Mutations in a nanobody against a DUF5615 protein

The target is a bacterial DUF5615 domain-containing protein.

Target sequence: MTTIWVDAHLSPAIATWITITFSITALALRDLGLRDAEDAEIFQAAKAQGVILMTKDSDFVDLVDRLGSPPQIIWLTCGNTSNARLKEILSVTLPEALKLLRSGEALVEITGN

Starting nanobody binder, numbered sequentially along the chain: QVQLQESGGGLVQPGGSLRLSCAASGFTVSDYTMSWVRQAPGEGREWVSDIDPDLGETYYADSVKGRFTIARDNVKNTLYLLMDSLKSDDTAVYYCARLDITPGRRISVDYWGQGTQVTVSS

Backbone model:
């Protein structure tokens, strides 16, 4: 039911870690063959599958503002961080983000500070 | 001056129990989502439990469900983690954390405690 697509600017290792740690499906865009796709193409694919898109790119925030959900967006604004630091942030914040998305939010922003 | 200070850790045998405390100052604990997070040696941080603001709905990681209870005392402004049926793989430093959920559904961890060590060994 809940599936997260992890943007190509994030390491595929983040998708694997999310899947193991939170027992949900997370897939890297790189592994879906969407690495070089335009933002609008990615958005439409995510809409068709009704997934949550995890991204640092504000273009997807702009898209969901204009076009509505689905997809839902987890917008990461924690800056240029290591994978280890991102995992620290997500280990605490992702459970809450998922609760808000399941309650009907179209967009949740996760920041590091 | 927001501060979080954990206490109550220690050495305990498997099957034993501990109560961790997180004394908070500079804010009211019932106004925020509060979390317990743990970090075992050589591992990343692992979410353990949340308690939501106001009515205080509680959530648990699968690894601790049925064994751990998160609670708060609004008079003492203190968050608790009651740990029962402790196992060796519960050995970790336990941190409390305050989540900031602002208008527009922005989520961050804005304050961490210093941590308290729990060691489960025979």
């Amino acid at each position: 039911m809940t599936t997260i697509w992890v943007d190509a600017h994030l390491s595929p290792a983040i998708a694997t870690w999310i899947t193991i740690t939170f027992s949900i499906t997370a897939l890297a865009l790189r592994d879906l063959g969407l690495r070089d796709a335009e933002d609008a193409e990615i958005f439409q694919a995510a809409k068709a599958q009704g997934v949550i898109l995890m991204t640092k790119d504000s273009d997807f925030v702009d898209l969901v503002d204009r076009l509505g959900s689905p997809p839902q967006i987890i917008w990461l604004t924690c800056g240029n961080t290591s994978n280890a630091r991102l995992k620290e942030i997500l280990s605490v914040t992702l459970p809450e983000a998922l609760k808000l998305l399941r309650s009907g939010e179209a967009l949740v922003e996760i920041t590091g500070n | 001056q927001v501060q979080l200070q954990e206490s109550g850790g220690g050495l305990v045998q498997p099957g034993g129990s501990l109560r961790l405390s997180c004394a908070a100052s500079g804010f009211t604990v019932s106004d925020y989502t509060m979390s317990w997070v743990r970090q075992a040696p050589g591992e990343g941080r692992e979410w353990v439990s949340d308690i939501d603001p106001d009515l205080g709905e509680t959530y648990y990681a699968d690894s601790v469900k049925g064994r751990f209870t998160i609670a708060r005392d609004n008079v003492k402004n203190t968050l608790y983690l009651l740990m029962d049926s402790l196992k060796s793989d519960d050995t970790a430093v336990y941190y409390c954390a305050r989540l900031d959920i602002t208008p527009g559904r922005r989520i961050s961890v804005d304050y961490w405690g210093q941590g308290t060590q729990v060691t489960v060994s025979s």

All structures and binding effects described here are computed, and none has been measured.

Mutant 1 changes the binder's S to T at position 35, in CDR1. Predicted affinity is essentially unchanged. S35 only grazes target V92, and the mutant cannot be placed reliably, so the role of the added methyl group is unclear. The starting design remains the running best.

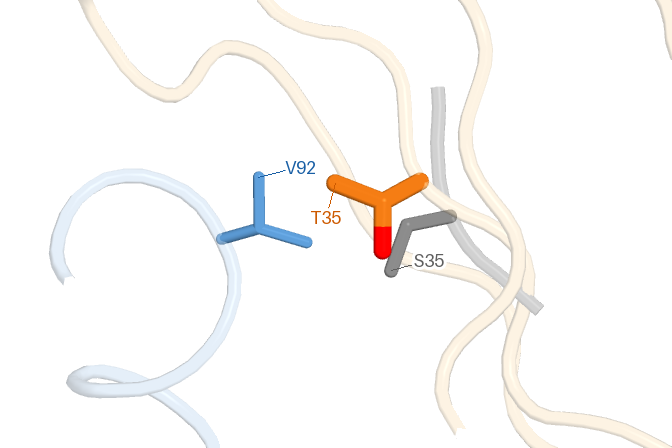
S to T at position 35 beside target V92, with the old side chain gray, the new one orange and target residues blue. These views use one predicted model apiece and draw its polar contacts as dashes; the description keeps to bonds found in a majority of the models.

Mutant 2 is V to S at position 109, in CDR3. Computed binding goes up, making this the running best. Valine rests against target V92, whereas the smaller, polar serine only brushes target V92 and T93. These lighter contacts do not explain the gain.

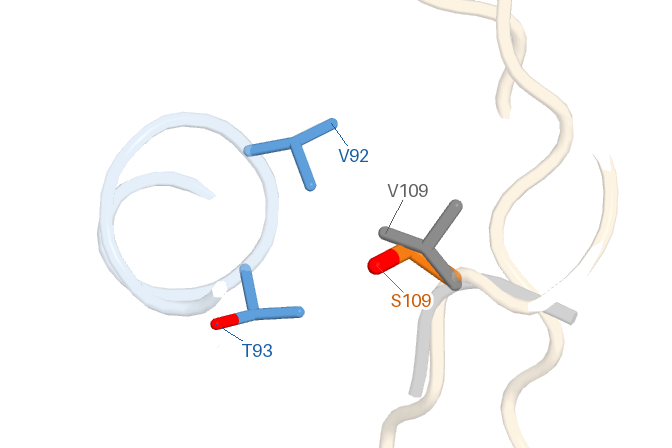
V to S at position 109, with target V92 and T93.

Mutant 3 combines S to P at position 35, Y to L at position 59 in CDR2, and L to F at position 99 in CDR3. Predicted affinity is much lower, and all three are dropped. Binder Y59 had lain against target K99, and binder L99 against target V92 and E96; the new arrangement is uncertain. Proline may distort the backbone or phenylalanine crowd the target helix, but no single cause is isolated.

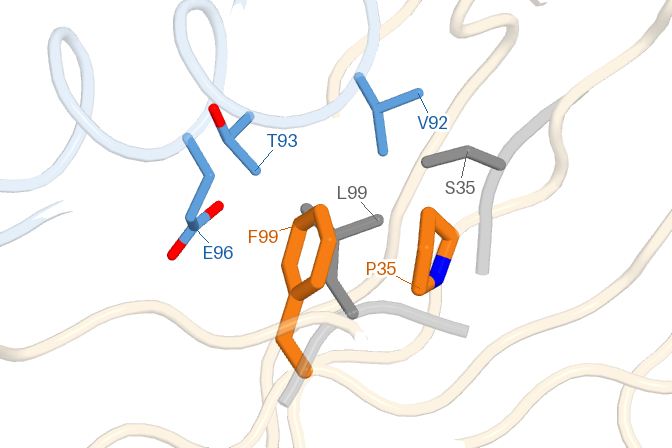
L to F at position 99 and S to P at position 35, with target V92, T93 and E96.

Mutant 4 changes R to L at position 106, in CDR3. Computed binding goes down sharply, so arginine stays. It contacts target E109 and T111 and forms a salt bridge with the glutamate. Leucine cannot pair charges, a plausible cause, although its own contacts are unresolved.

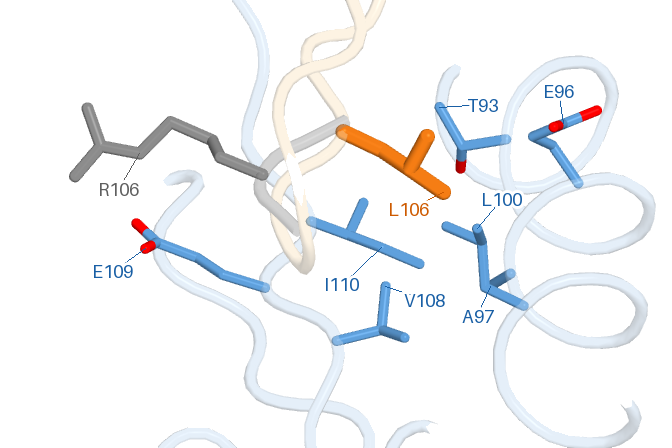
R to L at position 106, with target residues including V108, E109 and I110.

Mutant 5 carries I to H at position 107, in CDR3. Predicted affinity is far below that of the running best. Isoleucine nestles among target T93, E96, A97, L100 and V108, while its backbone hydrogen-bonds to those of target E109 and T111. No dependable structure emerges for histidine, whose polar ring probably suits this largely nonpolar pocket poorly.

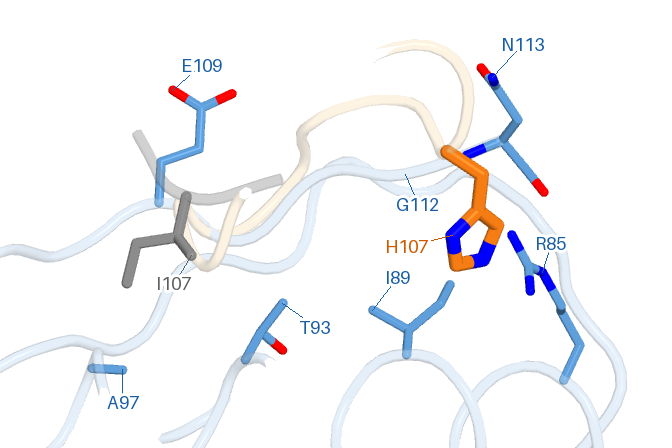
I to H at position 107, overlaid on the earlier design's pose, with target residues including T93, A97 and E109.

Mutant 6 is T to V at position 33, in CDR1. Predicted affinity is higher, and V33 is carried forward. Both side chains just reach target E96, and framework R45 of the binder loses its contact with target E88. Replacing a hydroxyl with a methyl may make burial easier, but the contacts show no clear cause.

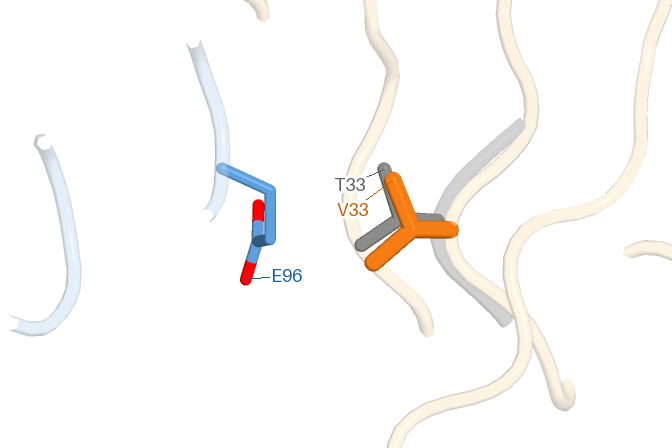
T to V at position 33, with target E96.

Mutant 7 changes I to Y at position 107. Computed binding goes down steeply, and isoleucine is retained. The mutant's placement is uncertain, but a large aromatic ring may not fit the space that isoleucine fills between the target's helix and strand.

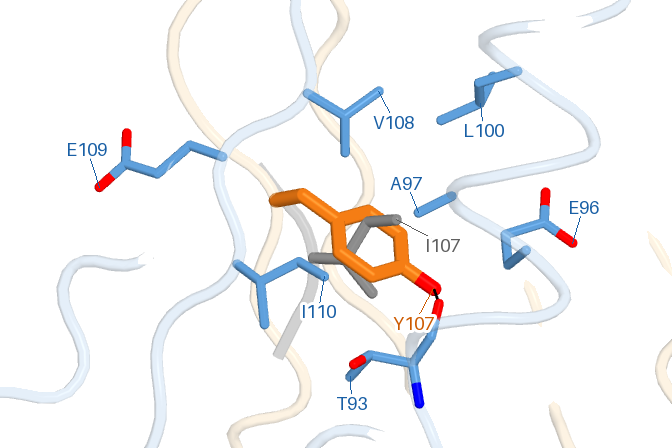
I to Y at position 107, with target residues including A97, L100 and V108.

Mutant 8 pairs D to T at position 52, in CDR2, with R to Y at position 105, in CDR3. Predicted affinity is lower, and neither is kept. Threonine gives up aspartate's salt bridge to target K99, along with its like-charge approach to target E96. Tyrosine preserves arginine's packing on target L100, E105 and V108 and its backbone bond to target E109, but offers E105 a hydrogen bond instead of a salt bridge. Elsewhere, binder R45 regains target E88 and binder D110 stops packing against target N113. Either mutation could be responsible.

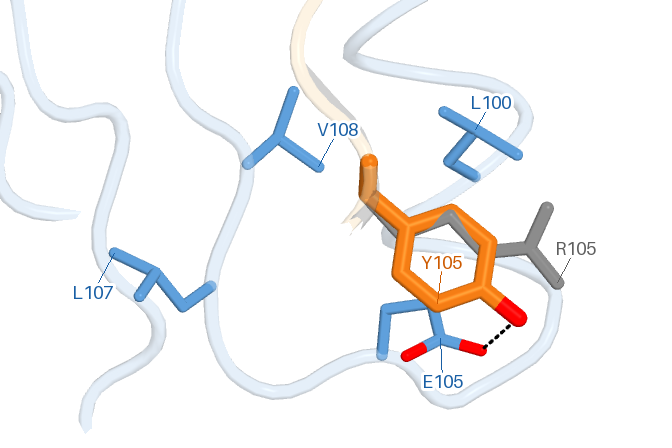
R to Y at position 105, with target L100, E105, L107 and V108.

Mutant 9 changes R to F at both positions 105 and 106. Computed binding goes down a long way, so both arginines stay. Phenylalanines cannot replace their salt bridges to target E105 and E109. This acidic patch may prefer positive partners, though no reliable model shows the new contacts.

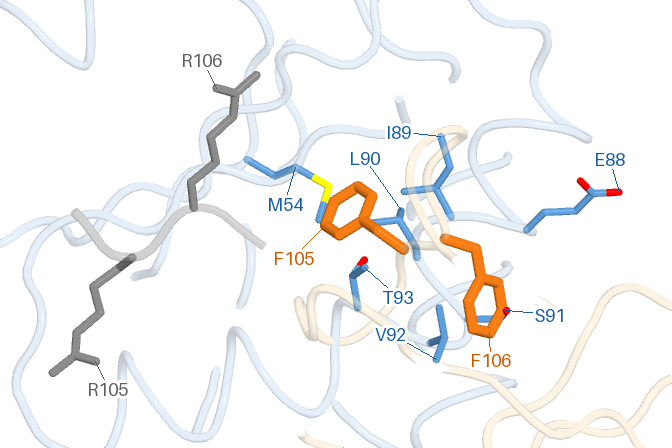
R to F at positions 105 and 106, overlaid on the earlier design's pose, with target residues including I89, V92 and T93.

Mutant 10 is S to V at position 109, restoring the starting residue. Predicted affinity is lower, and serine stays. Valine settles against target V92 in place of serine's faint contacts with target I89, V92, T93 and T111. Neighboring binder D110 loses its packing and hydrogen bond with target N113, which may contribute.

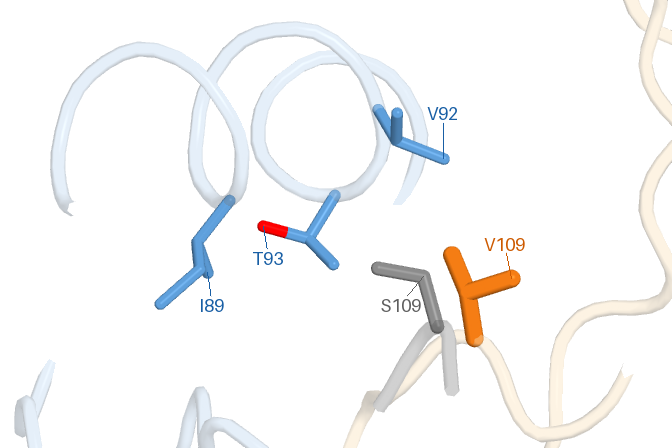
S to V at position 109, with target I89, V92 and T93.

Mutant 11 makes three CDR3 mutations: R to N at position 106, I to T at position 107, and S to H at position 108. Predicted affinity is much lower, and the set is discarded. The original residues supply the salt bridge to target E109, the pocket-filling side chain and packing against target T111. With the new geometry unresolved, the loss cannot be divided among them.

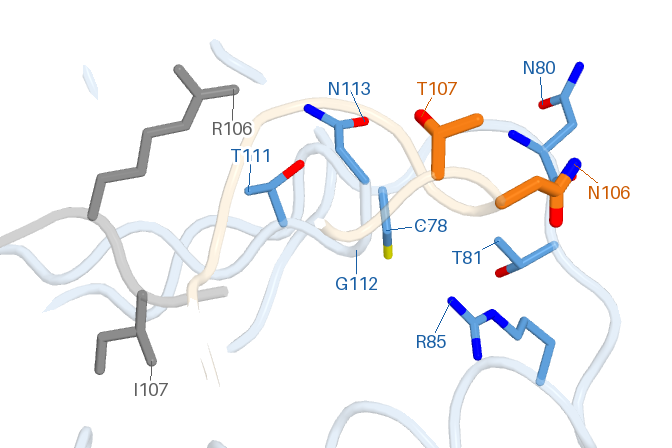
I to T at position 107 and R to N at position 106, overlaid on the earlier design's pose, with target residues including T111, G112 and N113.

Mutant 12 carries R to N at position 106 alone. Computed binding goes down, leaving the running best unchanged. The shorter, neutral asparagine still meets target E109 but loses the salt bridge and the contact with target T111. Binder D110 also lets go of target N113. Both reach and charge probably matter here.

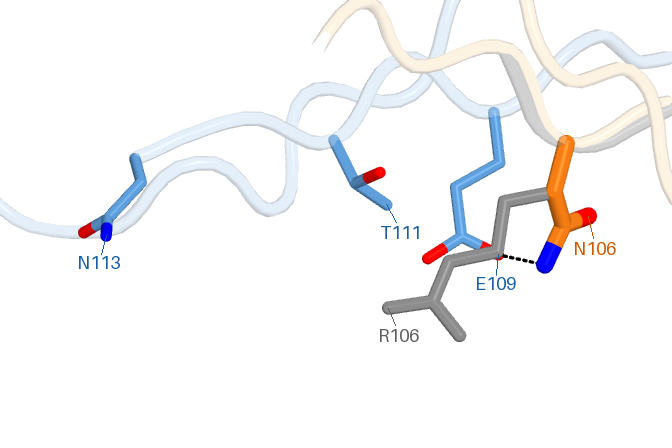
R to N at position 106, with target E109, T111 and N113.

Mutant 13 combines V to L at position 29, in CDR1, with D to N at position 50, in CDR2. Predicted affinity is higher, and both enter the running best. Position 29 has no consistent target contact before or after. D50 holds a negative charge near target E96, whereas neutral N50 touches it lightly, and binder V33 now packs against that glutamate. Relief of repulsion is a likely explanation, though the mutations are not separated.

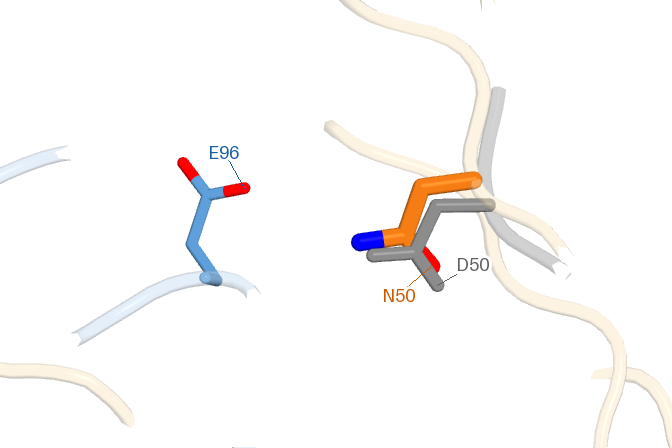
D to N at position 50, with target E96.

Mutant 14 applies S to V at position 109 to this new background. Computed binding goes down sharply, and serine is kept. Valine turns serine's glancing contacts with target V92 and T93 into packing on V92 and adds a backbone hydrogen bond to target N113. These contacts do not account for the drop.

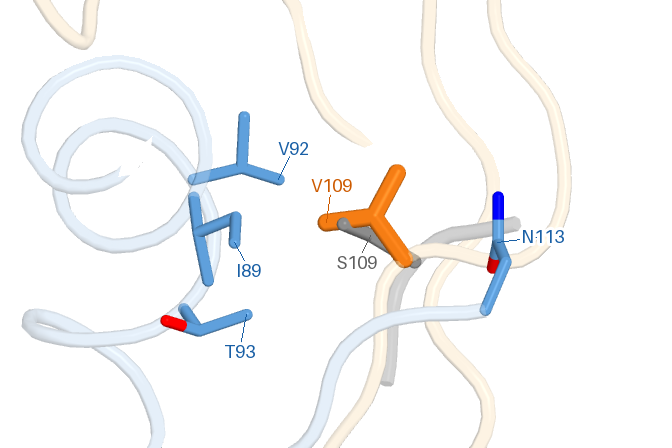
S to V at position 109, with target I89, V92, T93 and N113.

Mutant 15 changes S to L at position 35. Predicted affinity is far lower, so S35 remains. Leucine presses on target V92, which serine only skims. Binder R45 gains a backbone hydrogen bond to target S91, while binder S108 loses target T111. The extra bulk may shift the binder and disturb CDR3.

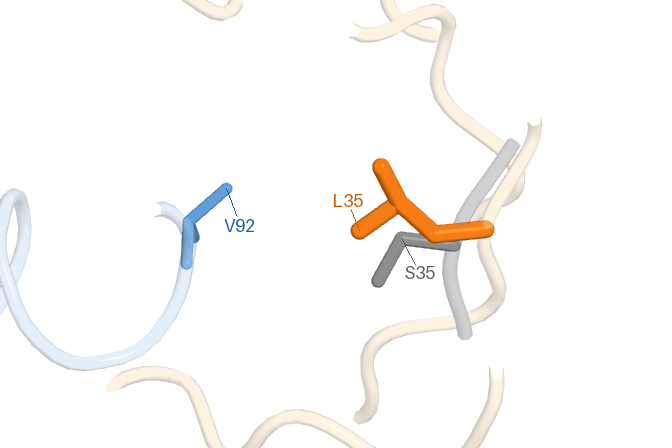
S to L at position 35, with target V92.

Mutant 16 pairs I to L at position 107 with S to Y at position 109. Computed binding goes down greatly, and both are dropped. No trustworthy complex is obtained. Leucine's different branching may fit the isoleucine pocket poorly, or tyrosine may crowd target V92 and T93.

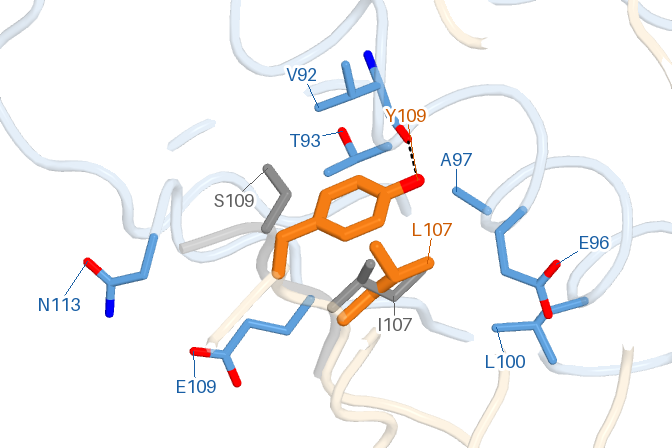
I to L at position 107 and S to Y at position 109, with target residues including V92, T93, A97 and L100.

Mutant 17 is D to S at position 52. Computed binding goes up, and S52 joins the running best. Serine removes a negative charge near target E96 and retains only slight contact with target K99. Binder E57 takes over the salt bridge to that lysine, and binder Y59 gains a hydrogen bond to target E96. Repulsion thus appears to ease while the lysine stays paired.

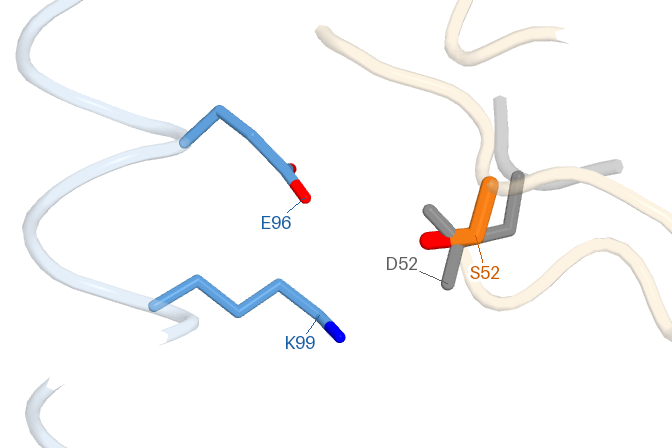
D to S at position 52, with target E96 and K99.

Mutant 18 makes three CDR3 mutations: D to N at position 100, G to S at position 104, and S to V at position 109. Predicted affinity is higher, and all three are kept. Binder positions 100 and 104 have no lasting target contacts in either form. Valine again packs against target V92, binder L99 leaves that residue, and binder R45 gains a backbone hydrogen bond to target S91. Since valine alone fared worse in earlier backgrounds, its companions may alter the loop's shape or charge favorably, but no mutation can be credited individually.

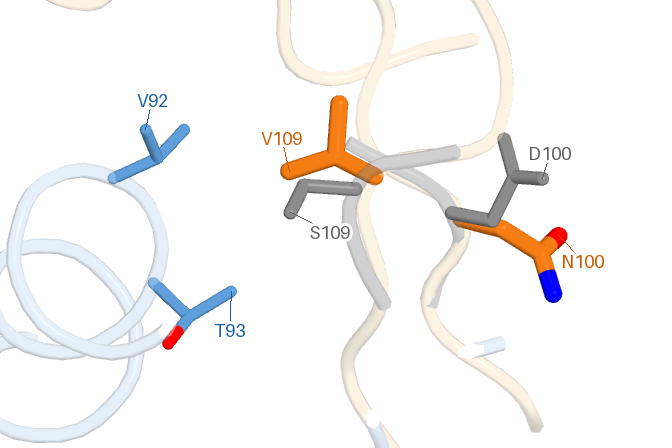
S to V at position 109 and D to N at position 100, with target V92 and T93.

Mutant 18 is the overall best, with a confidently modelled interface and much higher predicted affinity than the start. It differs by L29, V33, N50, S52, N100 and S104, with position 109 back at valine.

Final sequence: QVQLQESGGGLVQPGGSLRLSCAASGFTLSDYVMSWVRQAPGEGREWVSNISPDLGETYYADSVKGRFTIARDNVKNTLYLLMDSLKSDDTAVYYCARLNITPSRRISVDYWGQGTQVTVSS

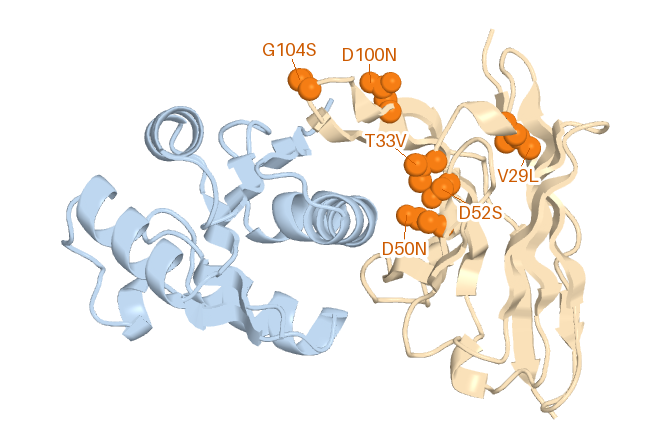
The whole final complex, with the target pale blue, the binder pale orange and side chains that differ from the start as orange spheres.

Against this target, the predictions favor a CDR3 that pairs its backbone with the target strand at E109 and T111 and anchors binder I107 between helix and strand. They favor arginine at binder positions 105 and 106, facing target E105 and E109, although only R105 retains its salt bridge in the final model. Along the target helix, the binder's hydrophobic V37, V109 and W112 cover target V92, and its W47 and Y59 cover target P95. Around target E96, the preferred binder has nonpolar V33, L99 and I101, a hydrogen bond from Y59, and small neutral residues at positions 50 and 52, while its E57 pairs with target K99.

The predictions disfavor acidic side chains near target E96, histidine or tyrosine at binder position 107, loss of binder R106, and a residue as bulky as leucine at binder position 35. At binder position 109 they favor serine over valine in every isolated comparison, so extra packing against target V92 is not in itself a reason to expect stronger binding.